Side-chain swaps in a minibinder against Lactococcus lactis LL0489

The target is the UPF0340 protein LL0489 from Lactococcus lactis subsp. lactis. Its binding site is mostly helical, with adjoining loops, and mixes polar and hydrophobic side chains. All structures and binding outcomes described here come from computer prediction, not experiment.

Target sequence: MDLEKLKKDTQVIIDDVIKQTEIKAGQVFVLGLSSSEVNGGLIGHASSSEIGQVIVSVIHKTLSDKGIYLAVQACEHLNRALLIEEELAEKKDWEIVSVIPQLHAGGSGQVAAYQLFKSPVEVEHIVANAGLDIGDTSIGMHVKHVQIPVRPILRELGGAHVTALKSRPKLIGGERARYK

Starting 72-residue binder: SEEEEFIRELVDRAREEAPDLDEETAERLVIRLLNFQLEVFDYKSLEELIEKFRNNPRYLELFIADVEDMSQ

Co-folded model of the target and the binder:
Amino acid sequence: MDLEKLKKDTQVIIDDVIKQTEIKAGQVFVLGLSSSEVNGGLIGHASSSEIGQVIVSVIHKTLSDKGIYLAVQACEHLNRALLIEEELAEKKDWEIVSVIPQLHAGGSGQVAAYQLFKSPVEVEHIVANAGLDIGDTSIGMHVKHVQIPVRPILRELGGAHVTALKSRPKLIGGERARYK
Amino acid sequence: SEEEEFIRELVDRAREEAPDLDEETAERLVIRLLNFQLEVFDYKSLEELIEKFRNNPRYLELFIADVEDMSQ
Repeated sequence: MDLEKLKKDTQVIIDDVIKQTEIKAGQVFVLGLSSSEVNGGLIGHASSSEIGQVIVSVIHKTLSDKGIYLAVQACEHLNRALLIEEELAEKKDWEIVSVIPQLHAGGSGQVAAYQLFKSPVEVEHIVANAGLDIGDTSIGMHVKHVQIPVRPILRELGGAHVTALKSRPKLIGGERARYK
Repeated sequence: SEEEEFIRELVDRAREEAPDLDEETAERLVIRLLNFQLEVFDYKSLEELIEKFRNNPRYLELFIADVEDMSQ
């Protein structure tokens, strides 16, 4: 019941964020998710696992259908490492680390992504082109500088505050520089 | 059946990790989560999901942890 609304609202949010950020095929999208913040606004509590599975499955399928890579942020217990497909880590030459997610060390979002990905790996650092933060987890460190706030069409998902980021090129140059 | 044996294996494993969890409740949660994953992960059949578990024992560990989480 509430999980059907969660599924629907997640789809609305990700479709909107993809549109506003203008993220393209081949690019990297980072997700931060606090299932506890989401659960605080649901009628009847769903498990962290169910919440993570619904949200990540919707986001993963939507991004995958558009050829966009998903990265899922871990909690602080894993130094906010990113779960991604091994293919992406190899393409970007990002350092794969040996840790694997658990519900208590990684969070429900990473556990769900681990189960959905073909060859999931953890990496220490990424450079994402856009991102979605569900529950004030802080994702800005993962998005290519300069991070630009994007206001999602829905500001909440369950009980969680929802924000998004895109990236623009830096304004770098000498005193004669011109900018687009 | 292979499916029934698999469900029994998951129930037994869940009860090893959560000793206070009675068999009827464990079976209900295991079946609930399996059906949930079949739907939201868009698997064609339980056989496909079983194959994934057998090819990567880590998925089994994560599933059992999820059942334990649901029991609380």

The binder meets the site mainly through its second and fourth helices. Each design is built from, and compared with, the parent sequence, meaning the best one so far.

The first design combines Gln37Ser and Asp69Leu. In the binder's second helix, Gln37 hydrogen-bonds to target Gln115; in the fourth, Asp69 bonds to the backbone of target Ser48 and rests against Leu103. In this variant, the predicted hold on the target is weaker, and the parent stays. No reliable bound structure emerges. Serine may be too short to reach its partner, and leucine's side chain cannot hydrogen-bond.

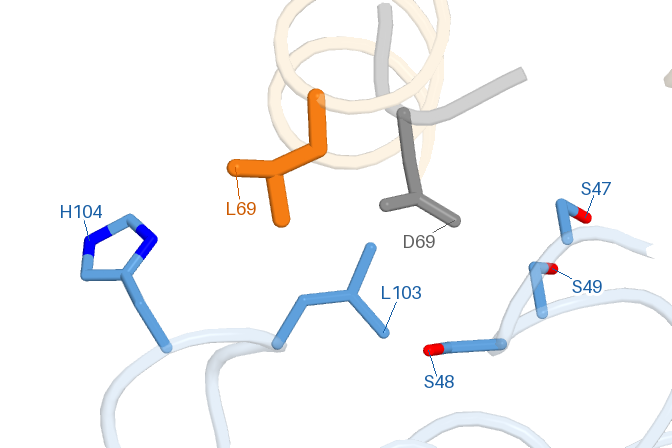
Asp69Leu near target Ser48, Ser49 and Leu103, with the old side chain gray, the new one orange and target residues blue. Only one of the repeated predictions is pictured each time, with dashes for its possible hydrogen bonds; the text follows the consensus of the predictions, so the two can differ.

The next design makes Phe36Tyr and Glu39Phe in the second helix. Phe36 lies against target Leu3, Glu50, Gln53 and Val54, while Glu39 sits near the like-charged target Glu4. The pair probably impairs binding severely and is dropped. The model cannot place the binder with confidence. Removing a repulsion might seem helpful, but the added hydroxyl and ring may crowd this patch.

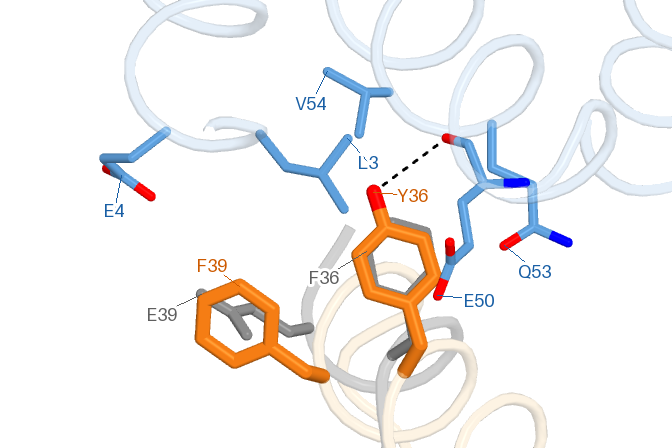
Phe36Tyr and Glu39Phe beside target Leu3, Glu4, Glu50 and Val54.

Phe36Trp, Val40Ile and Leu62Asp follow. Phe36 covers the same patch, Val40 grazes target Gln53, Val54 and Ser57, and Leu62, in the fourth helix, nestles against target Val111, Tyr114 and Gln115. Predicted recognition of the target is far poorer than in the parent, which is retained. The binding geometry is again uncertain. Burying aspartate's charge against hydrophobic groups is a plausible cost, as is the extra bulk at 36 and 40.

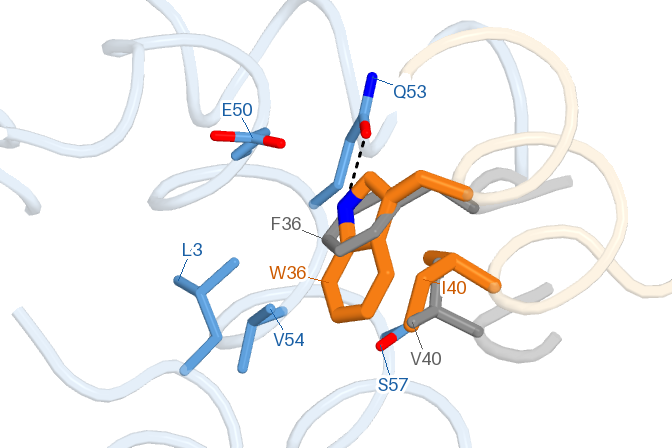
Phe36Trp and Val40Ile with target Leu3, Gln53, Val54 and Ser57.

Another design pairs Lys52Arg with Asp66Ser. From the third helix, Lys52 hydrogen-bonds to the backbone of target Gln115; from the fourth, Asp66 bonds to target Ser49 and Gln53. By the model's reckoning, this variant is a much stronger binder, and it becomes the parent sequence. Arg52 reaches the backbone of both target Gln115 and Phe117, Ser66 keeps the bond to Ser49, and binder Val40 settles against target Val54. Arginine's broad guanidinium group can bridge carbonyls, while serine may spare the cost of burying a charge. Either swap could be responsible.

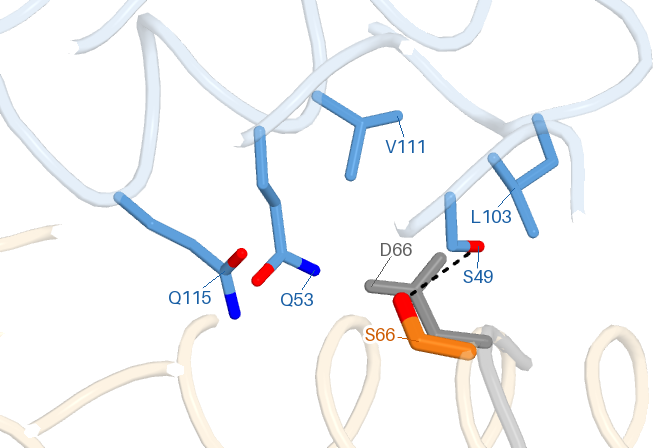
Asp66Ser near target Ser49 and Gln53.

Next come Glu39Leu, Phe41Leu and Arg52Phe. Glu39 still neighbors target Glu4, Phe41 lies across target Gln53, Ser57 and Leu116, and Arg52 makes the backbone bonds just described. The modelled hold on the target is much weaker, so the parent stands. No dependable complex is obtained. Phenylalanine cannot replace arginine's hydrogen bonds, and leucine may cover too little surface at 41.

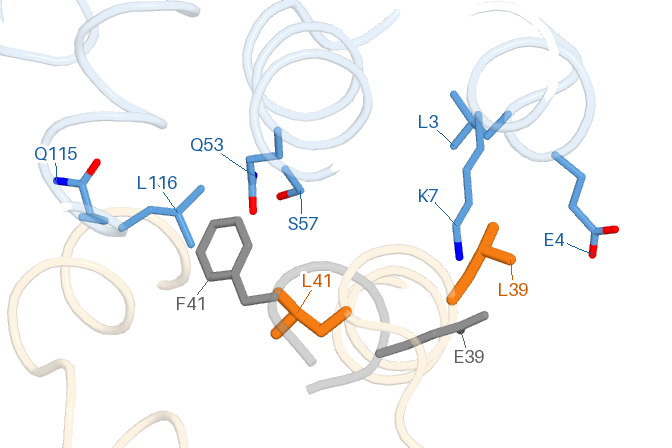
Phe41Leu and Glu39Leu with target Glu4, Lys7, Ser57 and Leu116.

Val40Ala, Phe63Lys and Asp69Ser form the following design. Val40 contacts target Gln53 and Val54, Phe63 in the fourth helix only brushes target Gln115, and Asp69 now bonds to target Ser48 and Ser49. These swaps probably impair binding greatly, and none is kept. With the bound arrangement unresolved, one can only infer that the shorter side chains give up contacts, or that lysine disturbs the binder's own packing.

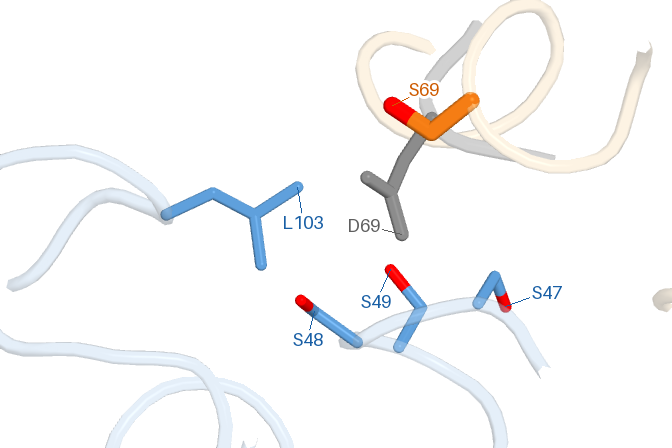
Asp69Ser, with the variant laid onto the parent's pose, beside target Ser48, Ser49 and Leu103.

Arg58Gln and Leu60Ile both fall in the fourth helix. Arg58 lies along target Ile100 and Tyr114 and bonds to the backbone of Pro101; Leu60 has no lasting target contact. Recognition is predicted to be poorer than in the parent, and the pair is discarded. Gln58 touches and hydrogen-bonds to target Tyr114 but leaves Ile100 and Pro101. Binder Val40, Phe41 and Leu62 also lose some packing. Ile60 stays off the interface, although its branched side chain could unsettle the helix.

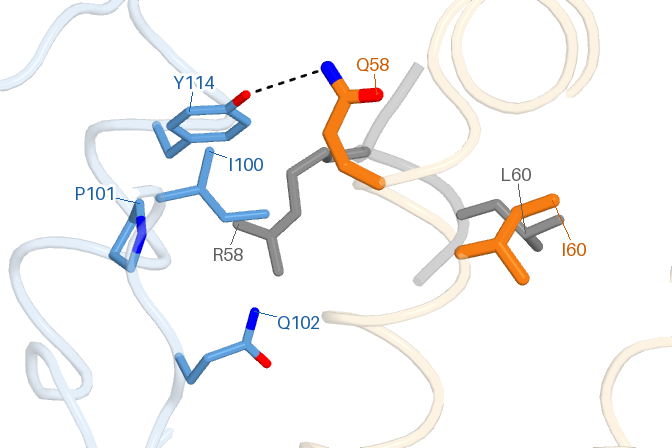
Arg58Gln with target Ile100, Pro101 and Tyr114.

A further design joins Phe36Leu to Gln37Arg. Phe36 spans its patch from target Leu3 to Val54, and Gln37 now rests on and hydrogen-bonds to target Gln53. The model rates this a weaker binder than the parent, which remains. Leu36 touches only target Glu50 and Val54, Arg37 turns to target Gln115, and binder Val40 shifts toward target Ser57. Loss of the bond to Gln53 may matter, but the two swaps are not separated.

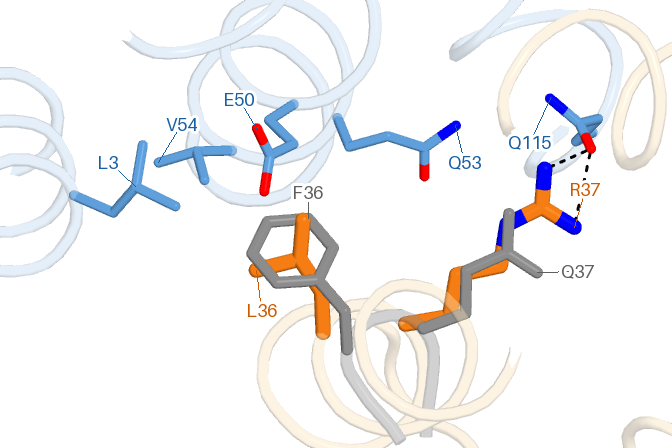
Phe36Leu and Gln37Arg among target Glu50, Gln53, Val54 and Gln115.

The next swaps are Phe36Ala and Leu62Met, replacing the ring over target Val54 and the leucine against target Val111, Tyr114 and Gln115. The computed hold on the target is far weaker, and both are rejected. Met62 keeps leucine's partners and adds target Pro101, but Ala36 scarcely reaches target Gln53, and binder Asp69 loses its bond to target Ser48. A methyl group is probably too small to support this end of the interface.

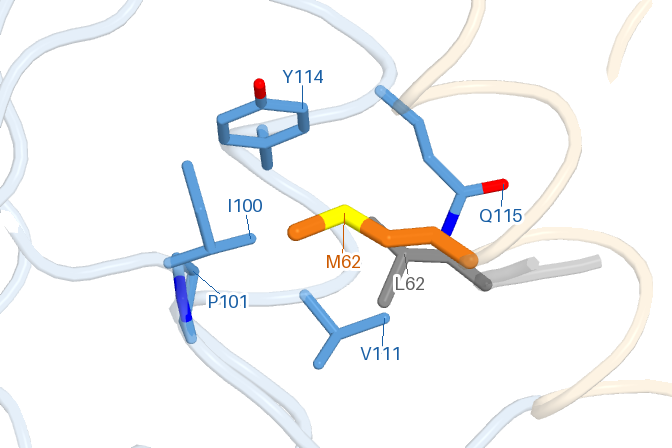
Leu62Met with target Pro101, Val111, Tyr114 and Gln115.

Leu33Tyr, Asp69His and Met70Arg are then combined. Leu33, in the second helix, skims target Gln53, Asp69 engages target Ser48 and Ser49, and neighboring Met70 leans on target Ser47. Together the swaps probably impair binding sharply, so the parent is kept. The binder shifts: His69 bonds to target His104 instead of the serines, Arg70 finds no stable partner, Tyr33 only brushes target Gln115, and binder Arg52 loses its backbone bonds. The serine-rich stretch seems to suit a compact carboxylate, which can accept bonds from backbone amides and a hydroxyl.

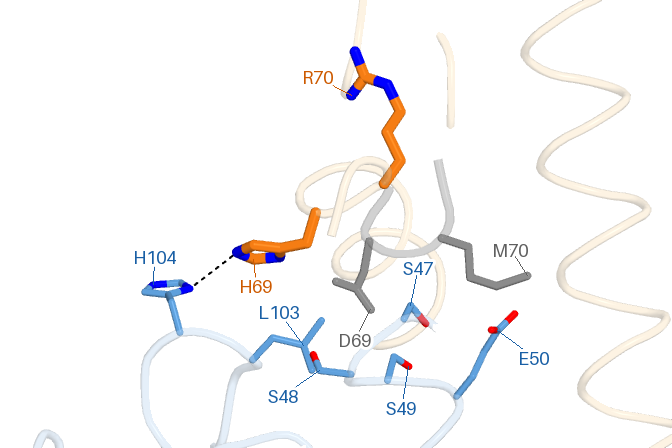
Asp69His and Met70Arg near target Ser47, Ser48, Ser49 and His104.

Another design carries Phe41Tyr and Asn56Arg. Phe41 sits against target Gln53, Ser57 and Leu116, while Asn56, in a binder loop, touches target Tyr114 and bonds to its backbone. Predicted recognition is about equal to that of the parent, which is not replaced. Tyr41 preserves the ring contacts and bonds to target Gln115, and Arg56 extends to the backbone of target Phe117 and Lys118, though binder Leu62 loses touch with target Gln115. The new hydrogen bonds may merely replace bonds to water.

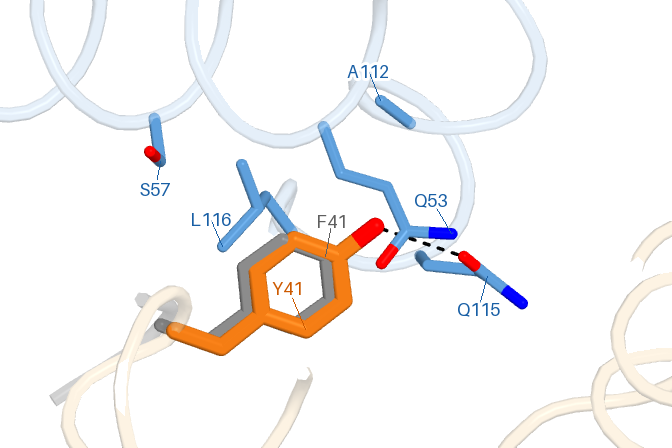
Phe41Tyr with target Gln53, Ser57, Gln115 and Leu116.

Arg13Gln, Glu16Arg and Phe36Leu come next. Arg13 and Glu16 lie in the first helix with no regular target contact, while Phe36 covers target Leu3, Glu50, Gln53 and Val54. By the model's reckoning, this is a far stronger binder, and all three swaps enter the parent sequence. Gln13 and Arg16 remain off the interface, and Leu36 touches just target Glu50. Binder Val40 moves onto target Ser57, and salt bridges form from binder Glu39 to target Lys7 and binder Asp42 to target Lys61. The smaller leucine may let the helix reseat, although the distant swaps could contribute. Its earlier pairing with Arg37 evidently did not reveal what it can do in another setting.

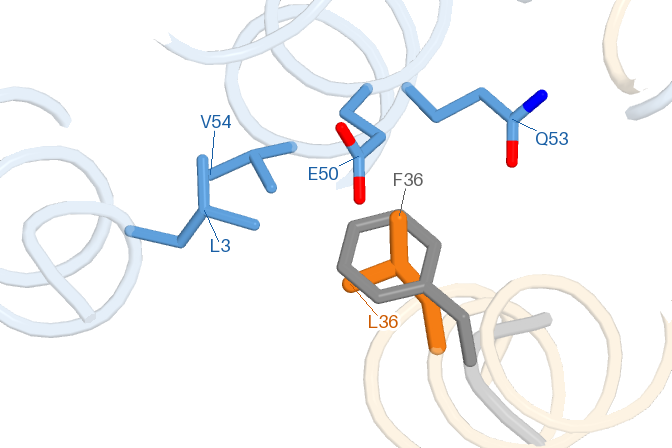
Phe36Leu beside target Leu3, Glu50, Gln53 and Val54.

The following design makes Phe53Met, Arg58Gln and Ala65Gln. Binder Phe53, in the third helix, has no consistent target contact, Arg58 rests on target Ile100 and Tyr114, and Ala65, in the fourth helix, just reaches target Leu103. The predicted hold on the target is stronger, and this variant becomes the parent. Gln65 hydrogen-bonds to target Gln102 and the backbone of Leu103, Gln58 retains both packing partners, and Met53 stays clear. Binder Leu62 trades target Gln115 for Gln102, and the bridge to target Lys61 disappears. Glutamine's reach at 65 is a likely benefit, especially as Gln58 earlier accompanied a decline, but no variant isolates it.

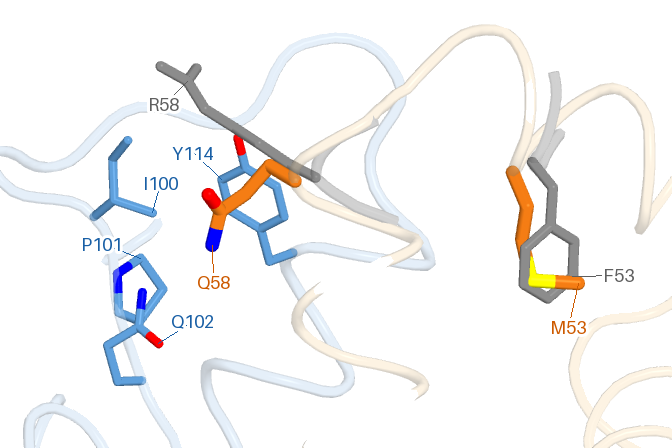
Arg58Gln and Phe53Met, with target Ile100, Pro101, Gln102 and Tyr114.

Leu36Phe, Arg52Lys and Gln65Glu alter the residues that meet target Glu50, the target backbone at Gln115 and Phe117, and target Gln102 and Leu103, respectively. The combination probably impairs binding and is not adopted. Phe36 regains its broad patch, but binder Glu39 loses its bridge to target Lys7, and binder Gln37 its bond to target Gln53. Lys52 only grazes its partners, while Glu65 keeps the backbone bond to Leu103 but not the bond to Gln102. Wider packing apparently fails to repay the lost polar contacts.

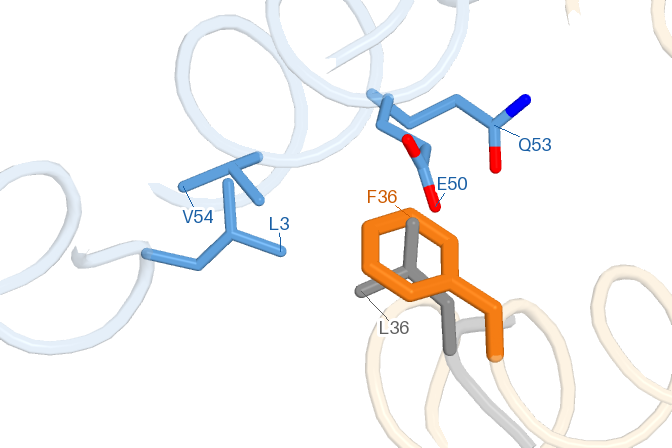
Leu36Phe with target Leu3, Glu50, Gln53 and Val54.

Next are Leu33Met, Gln58Asn and Tyr59Trp. Leu33 skims target Gln53, Gln58 contacts target Ile100 and Tyr114, and adjacent Tyr59 lies against target Gln115, bonding to it through its own backbone. Modelled recognition is poorer than in the parent, which stays. Met33 gains packing against Gln53, but Asn58 bonds to Tyr114 without reaching Ile100. Trp59 keeps only the packing, and binder Arg52 also loses its bond to target Gln115. Asparagine may be too short, or tryptophan too bulky.

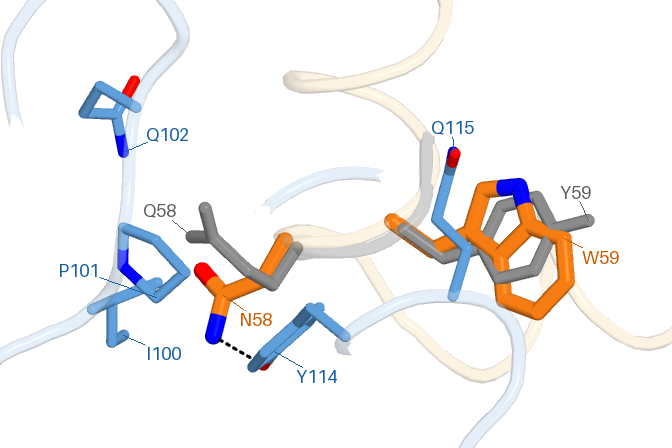
Gln58Asn and Tyr59Trp near target Ile100, Tyr114 and Gln115.

Asp22Ser, Asp42Gly and Glu48Ala each remove a negative charge. Loop residue Asp42 lightly touches target Lys61, whereas Asp22, in another loop, and Glu48, in the third helix, have no persistent target contact. The model judges this variant about as good a binder as the parent, which is retained. None of the new residues engages the target, suggesting that these charges contribute little.

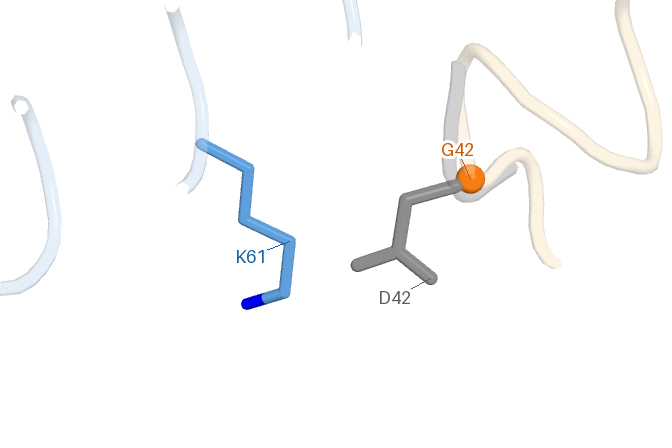
Asp42Gly near target Lys61.

The best design overall carries Arg13Gln, Glu16Arg, Phe36Leu, Lys52Arg, Phe53Met, Arg58Gln, Ala65Gln and Asp66Ser. It is predicted to bind far better than the starting sequence, with a confidently modelled interface.

Final sequence: SEEEEFIRELVDQARREAPDLDEETAERLVIRLLNLQLEVFDYKSLEELIERMRNNPQYLELFIQSVEDMSQ

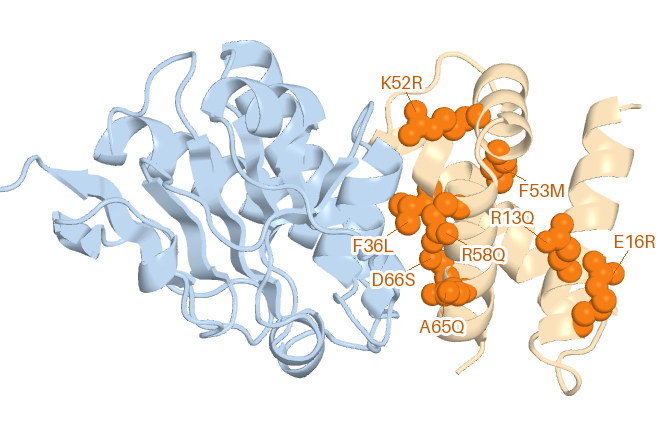
The final complex, with the target pale blue, the binder pale orange and side chains that differ from the start as orange spheres.

For this target, the predictions favor hydrophobic packing framed by well-placed polar groups, with the caution that swaps were always assessed in combination. On the binder's second helix, they favor a medium-sized leucine at 36, glutamine at 37 for target Gln53 and Gln115, valine at 40, and an aromatic ring at 41 against target Leu116. Binder Arg32 and Glu39 pair with target Glu50 and Lys7, and arginine at 52 grips the target backbone at Gln115 and Phe117.

On the fourth helix, they favor a side chain at 58 that reaches target Ile100, tyrosine at 59 against target Gln115, leucine at 62 against target Val111 and Tyr114, and glutamine at 65 for the target Gln102–Leu103 loop. Serine at 66, aspartate at 69 and methionine at 70 meet the target's run of serines. The predictions argue against alanine or rings larger than phenylalanine at 36, a charge at 62, and replacing Arg52 or Asp69, and they do not reward extra contacts for their own sake.